# A helical minibinder on a CBS domain-containing protein

The starting design was a 72-residue minibinder that laid three helices against a largely helical face of its target, a CBS domain-containing protein. The structures and binding effects described here may be plausible, but all were computed and none was measured.

Target sequence: MTHDPRTVETTANLVDVAAEMRDGDVGAVLVLEEGRVRGIVTDRDLVVRSMASGRDPHATPVGSLCSKNVVSVTPDQSIDDAVQLIREHNIRRIPVVQDGRPVGILSIGDLAIEKDEHSALADLSAAPPNN

Starting design: SRRLGMWAYFLSRPEIVREMIAFMKRAIAELRRALAEGLEMSELEQMDYPYEQFMDYLERLLRRKGIDVDAL

Here is the predicted structure of the unmutated complex.
Amino acid sequence: MTHDPRTVETTANLVDVAAEMRDGDVGAVLVLEEGRVRGIVTDRDLVVRSMASGRDPHATPVGSLCSKNVVSVTPDQSIDDAVQLIREHNIRRIPVVQDGRPVGILSIGDLAIEKDEHSALADLSAAPPNN
Amino acid sequence: SRRLGMWAYFLSRPEIVREMIAFMKRAIAELRRALAEGLEMSELEQMDYPYEQFMDYLERLLRRKGIDVDAL
């Protein structure tokens, strides 16, 4: 799990978000509003959901790409709970949130390592990072 | 990584941004047509496919312009 996730405010434009991803060498950031997690955005989201619209990335706030109903887990939830949510929602990364505040980001690779041994998820997550 | 470097590089070049937007509009329109004709893809696959095409096209475009993408 990434314990110190990169974060941006909902008002950050997409160019600044991309720079944050580059500077942190990460493919995903958490989006905050008043210290609370409002969503997660990936490099794929910036390309597919934003660039295809033709809008100027300097003038597009990242909050406009976020659903207000973010799928997340708490630090106390089991690994199996996180795996089920990832499968159910067809996602690769899930925010870890405590009392609305960011704690981390879990990836498929993180969960596969935690289950260890005969890890079918480790085989799936062995692919290179998307960044 | 190389992908993040290429991505950050092109955002500073308005002419490249315009070309990439035009490419993505065409790619998404083709995907939408295929879906309307019966192609079945999960939501995740619908995101991955155009993203990979975008990054592949961007790499080819930068190399044609003489940019050393391996150094980014």

On the binder's first helix, L4, W7, A8, F10 and L11 covered a surface running from the target's D25 and V26 past A18 to M51 and P57. The second helix set I21, M24 and I28 against the target's G54, V47 and A52, respectively. From the third, P50, Y51 and F54 met a hydrophobic ridge formed by the target's V47, V48 and M51. Beside that ridge, binder Y51 hydrogen-bonded to target D43, and binder D48 formed salt bridges with target R44 and R92.

Each mutant was built on and compared with the best design so far, called the template. All replacements were in the binder.

## The third helix and the arginine pair

With L44D/E52K introduced, the binder's predicted affinity for the target rose. Binder L44, early in the third helix, had rested against the target's N90, whereas the aspartate formed salt bridges with the target's R44 and R92. Binder E52 had only grazed target R44, and the lysine found no lasting partner.

A carboxylate suits a pair of arginines better than a leucine does, so the salt bridges are the likelier source of the gain, although the replacements were not tested separately. Both entered the template.

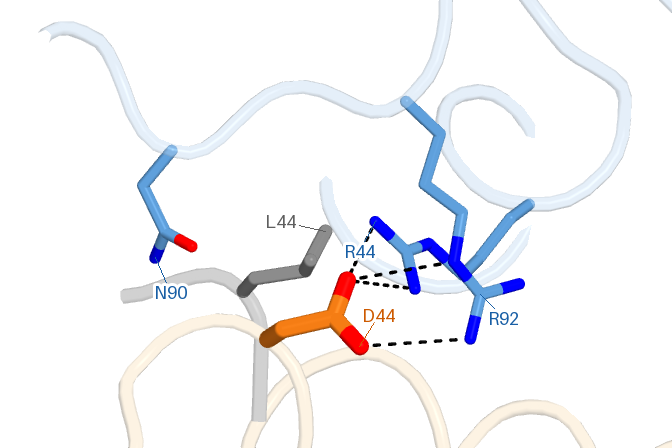
L44D beside target R44, N90 and R92, with the old side chain in gray, the new one in orange and target residues in blue. Dashes in these pictures mark polar contacts in a single prediction; only those that persist from model to model count as bonds in the text.

For E43P/M47D, the binding outlook was strongly negative. Binder E43 had been at the fringe of target N90, while M47 had leaned on target R44 and V48. The mutant could not be placed reliably on the target, so there were no new contacts to read. Proline can disturb a helix and aspartate makes a poor cover for a valine, so either may have contributed.

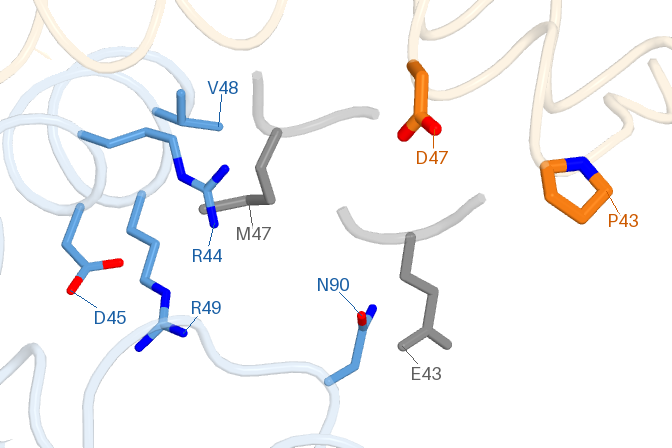
M47D and E43P laid onto the template's pose, near target R44, V48 and N90.

S12N/D44Q was expected to weaken binding. At binder position 12, a glancing contact with target H58 disappeared. At 44, the salt bridges to target R44 and R92 gave way to a faint touch on R92. Glutamine is polar but uncharged, which suggests that the negative charge was useful here, though S12N may share the blame.

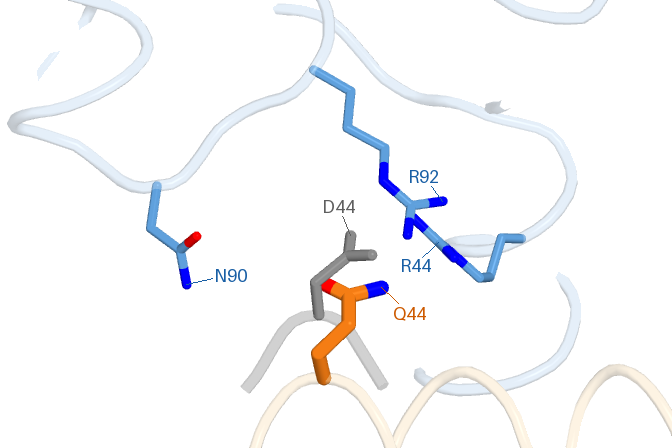
D44Q with target R44, N90 and R92.

## The hydrophobic ridge and its neighboring loop

The modelled consequence of W7I/F54Q for complex formation was a large loss. In the template, binder W7 spanned the target's A18, D43, L46 and V47, and F54 covered target V47 and M51. No convincing bound arrangement emerged for the mutant. Removing both aromatic side chains and putting an amide on the ridge may have stripped away too much nonpolar packing, but this pair could not show which change mattered more.

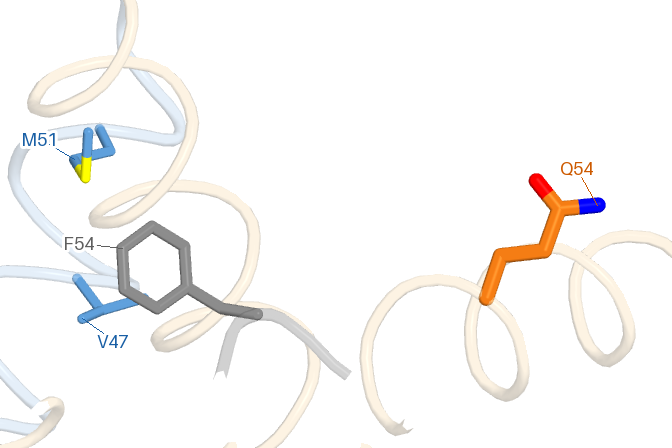
F54Q superimposed on the template's pose, facing target V47 and M51.

With I21Y alone, computed affinity fell sharply. The binder's isoleucine had fitted against target M51 and G54, where the ridge's helix runs into a loop, and the tyrosine mutant had no dependable placement. Packing against a glycine means sitting close to the backbone, so there was probably too little room for a long, rigid ring.

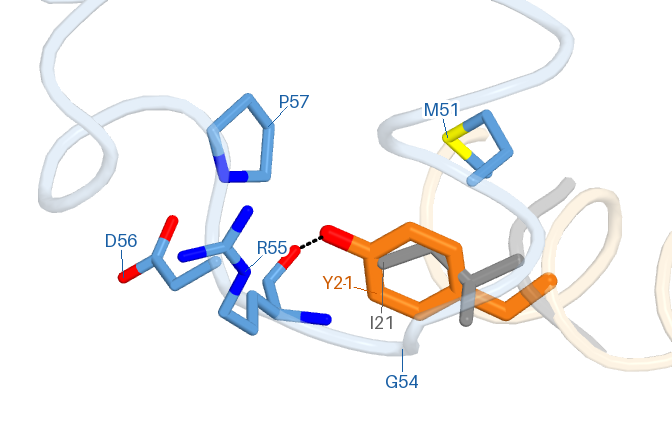
I21Y beside target M51 and the stretch from G54 to P57.

The outlook for binding with M47Y/Y51W was also much poorer. Binder M47 had lain on target R44 and V48, while Y51 had packed against target D43, R44 and V47 and hydrogen-bonded to D43. How the mutant would sit was left unresolved. Tryptophan lacks tyrosine's hydroxyl, and enlarging two side chains a helical turn apart could have crowded the site.

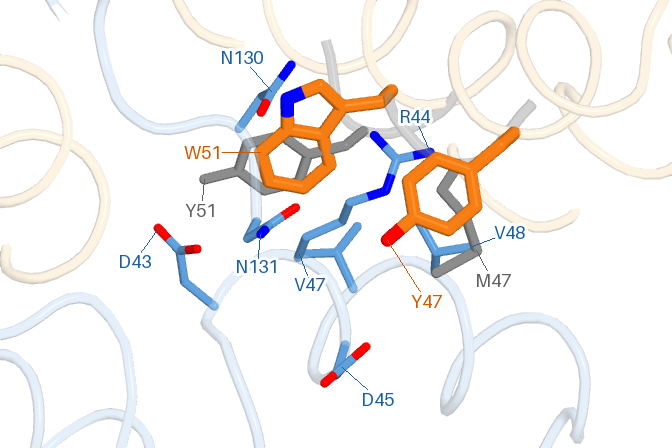
Y51W and M47Y with target D43, R44, V47 and V48.

L11K/D44T was predicted to weaken binding severely. Binder L11 had occupied a nonpolar spot between target V15 and P57, and D44 had paired with the target's arginines. The mutant yielded no trustworthy complex. It put a charge on a greasy surface and removed one from a complementary site, and both changes could have been costly.

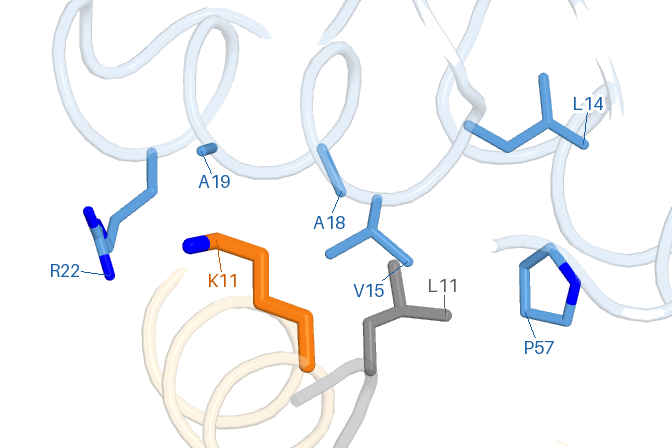
L11K among target L14, V15, A18 and P57.

## Where the ridge meets the charged patch

For M47I, the computed effect on complex formation was a loss. The binder's methionine had reached across target R44 and V48, but isoleucine only brushed V48. A new contact between binder L4 and target R22 did not make up the difference. Isoleucine is shorter and branches next to the backbone, so the position seemed to need reach as well as nonpolar surface.

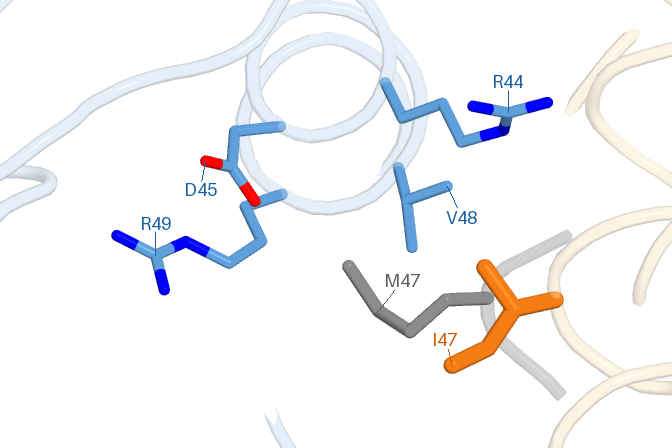
M47I with target R44, D45, V48 and R49.

With I21F/M47D in place, predicted affinity dropped steeply. Binder I21 had met target M51 and G54, and M47 had met target R44 and V48, but the mutant's position was too uncertain to assign contacts. Both a ring at 21 and an aspartate at 47 had appeared in earlier poor performers, so either could have been responsible.

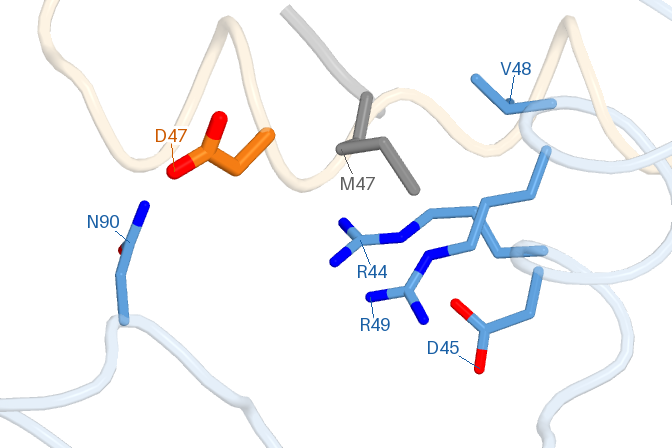
M47D mapped onto the template's pose, near target R44, D45, V48 and R49.

M47S/D48E had a very unfavorable binding outlook. The template used M47 to cover target R44 and V48 and D48 to bridge to target R44 and R92, while the mutant gave no credible binding mode. Serine offers little packing surface, and glutamate carries its charge farther from the backbone than aspartate. Their separate effects remained unknown.

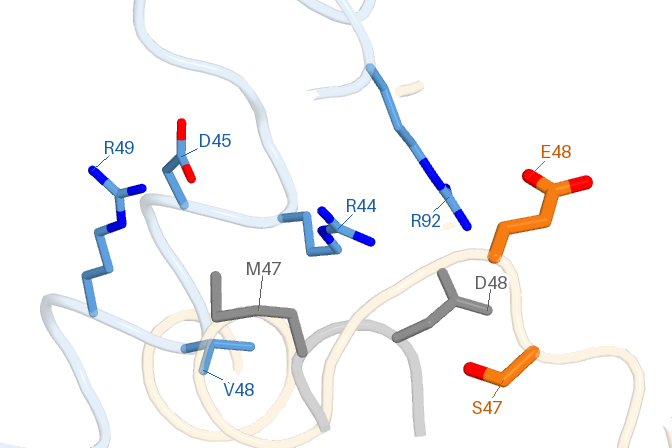
M47S and D48E overlaid on the template's pose, with target R44, V48 and R92.

W7K/M47Q was expected to leave binding far weaker. Binder W7 had covered a mostly nonpolar patch around target A18, L46 and V47, and M47 had covered target R44 and V48. Again, no reliable complex was found. Burying lysine and glutamine there would mean taking polar groups out of water, a plausible cost. The template still carried only L44D/E52K.

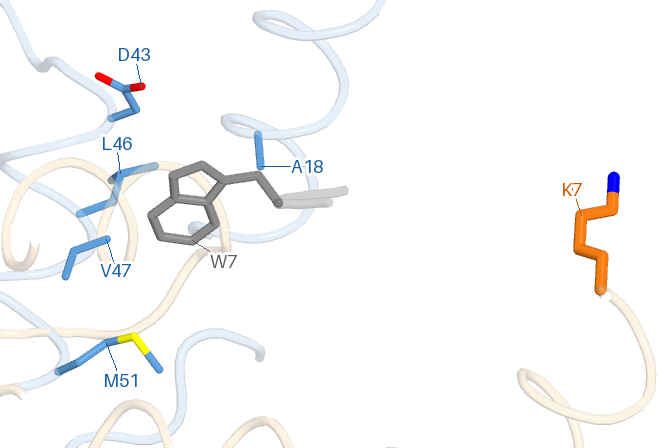
W7K placed on the template's pose, among target A18, D43, L46 and V47.

## Packing around the target's V47 and V48

The predicted consequence of M24A/P50L for complex formation was a large gain. Binder M24 had touched target V47 and M51, and alanine kept only M51. Leucine at 50 sat on target V48, as proline had. Elsewhere, binder L4 gained contact with target R22, binder L11 with target L14, and binder F54 with target V48.

Proline lacks the backbone NH that helical hydrogen bonding needs, so leucine may have steadied the third helix, while the small alanine may have let the helices settle more closely onto the target. Neither replacement was isolated, and both were carried forward.

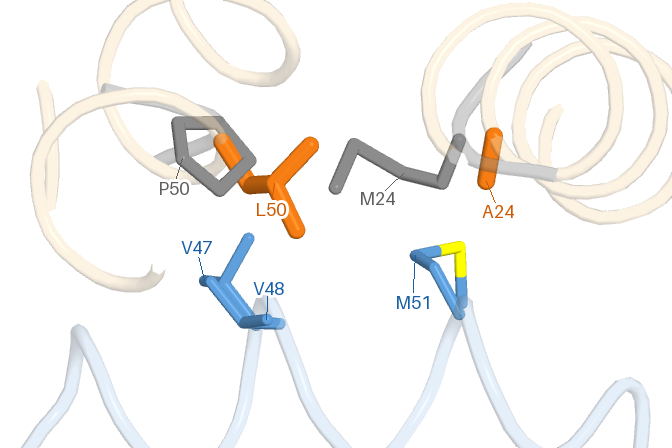
M24A and P50L with target V47, V48 and M51.

With W7I introduced on its own, modelled affinity increased. The tryptophan had contacted target A18, L46 and V47, whereas isoleucine touched only V47. Binder M20 picked up target M51, and binder L11 lost target L14. These contacts do not readily explain the improvement.

The result pointed suspicion at F54Q in the earlier W7I/F54Q mutant, although the template had changed in between. W7I joined the template.

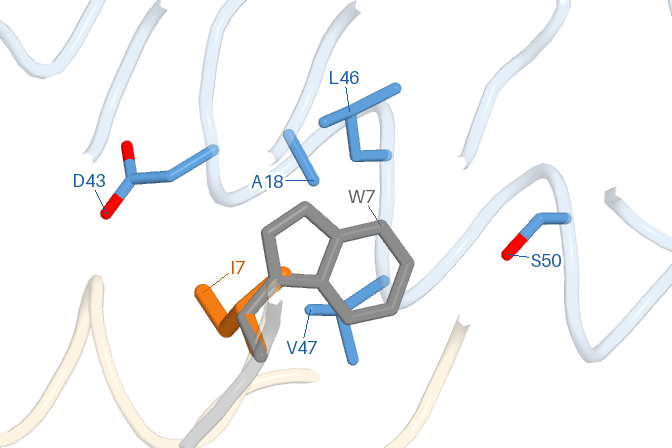
W7I near target A18, L46 and V47.

The binding outlook for F54I was about neutral. Isoleucine kept the phenylalanine's contacts with target V47 and V48 but fell short of target M51, which binder M20 also stopped touching. A smaller hydrophobic side chain apparently served about as well as the ring. The template retained F54.

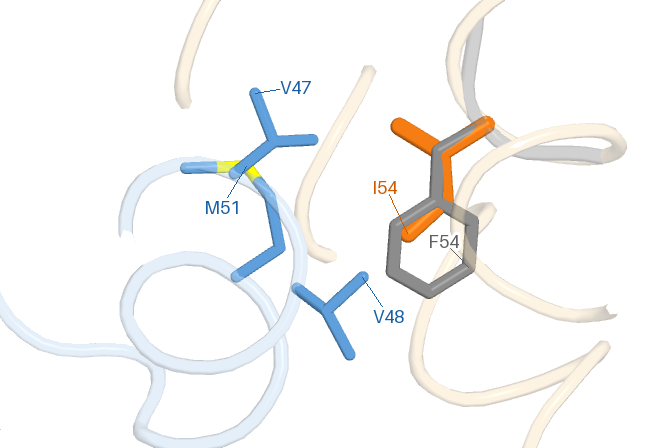
F54I against target V47, V48 and M51.

## The flanks of the ridge

M47K was expected to leave binding much as it was. Methionine had by now been lying along target R44, V48 and R49. Lysine packed against R44 alone, bringing like charges close together. Its long, flexible chain may have preserved enough packing while its tip stayed in water, though the contacts leave the lack of a penalty unexplained. M47 stayed in the template.

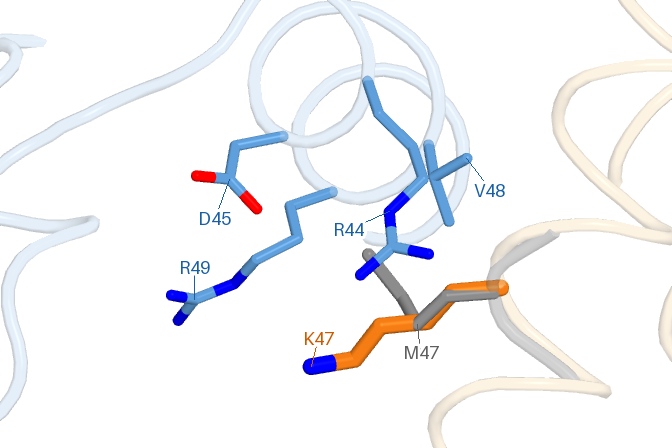
M47K beside target R44, D45, V48 and R49.

L11S/D48Q made little computed difference to complex formation. Binder L11 had rested on target P57, and the serine touched target V15 instead. Glutamine at 48 traded the salt bridges with target R44 and R92 for a hydrogen bond to R44, and a backbone hydrogen bond between binder D44 and target R44 was lost. With D44 still supplying a negative charge, a second may have been dispensable. Neither replacement was kept.

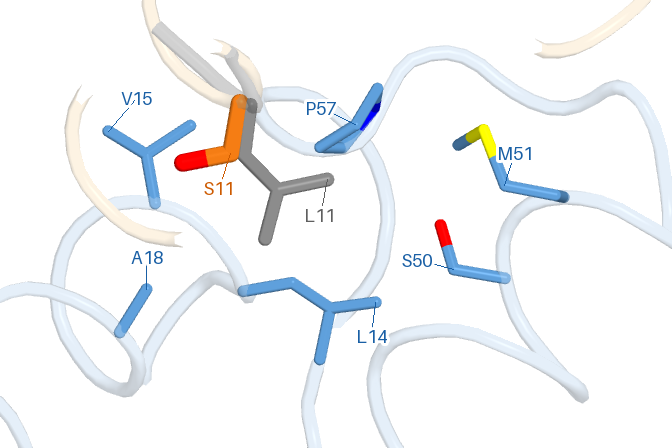
L11S with target L14, V15, A18 and P57.

With M20F/M47L introduced, predicted affinity held roughly steady. Phenylalanine at binder position 20 lay on target M51, as methionine had. Leucine at 47 gave up target R49 but held R44 and V48, which isoleucine had not managed on an earlier template. Branching farther from the backbone may account for that difference. The template was unchanged.

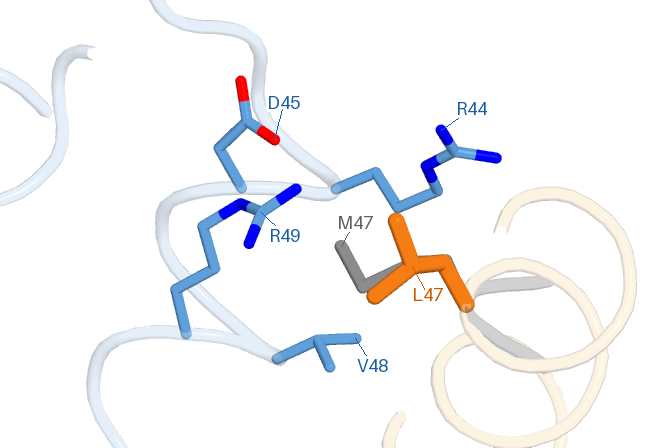
M47L alongside target R44, D45, V48 and R49.

## The interface as a whole

The best design overall carried W7I/M24A/L44D/P50L/E52K, and its predicted binding was far better than that of the start.

Final design: SRRLGMIAYFLSRPEIVREMIAFAKRAIAELRRALAEGLEMSEDEQMDYLYKQFMDYLERLLRRKGIDVDAL

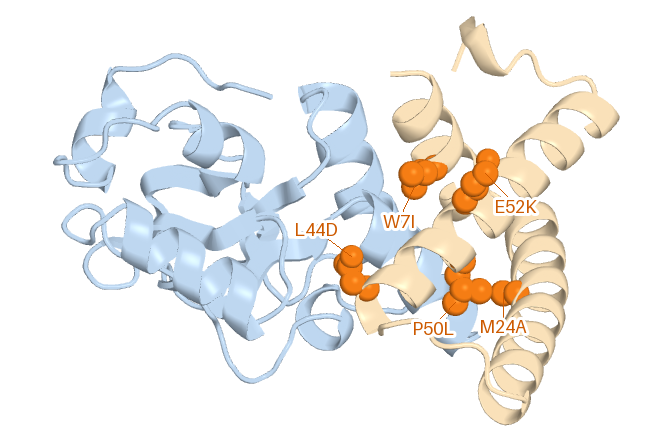
The whole final complex, with the target in pale blue, the binder in pale orange and side chains that differ from the start as orange spheres.

The predictions favored a nonpolar cover for the target's V47, V48 and M51, supplied by binder I7, F10, M20, I21, A24, L50, Y51, F54 and M55. Fit seemed to matter more than bulk. Isoleucine outdid tryptophan at 7 and roughly matched phenylalanine at 54, and the largest predicted gain paired a small residue at 24 with a helix-friendly leucine at 50.

At the target's R44 and R92, they favored negative charge, with aspartate the preferred residue at binder position 44. Alongside it, position 48 could hold aspartate or a hydrogen-bonding glutamine. Binder position 47 did best with a side chain able to lie along target R44, whether methionine, leucine or lysine, and the tyrosine at 51 linked the ridge to a hydrogen bond with target D43.

The clearest things to avoid were tyrosine at binder position 21, close to the target's G54, and isoleucine at 47. With less certainty, because they came in pairs, the predictions also disfavored lysine at 7 or 11, phenylalanine at 21, proline at 43, short polar residues at 47, larger rings at 47 and 51, and glutamine at 54.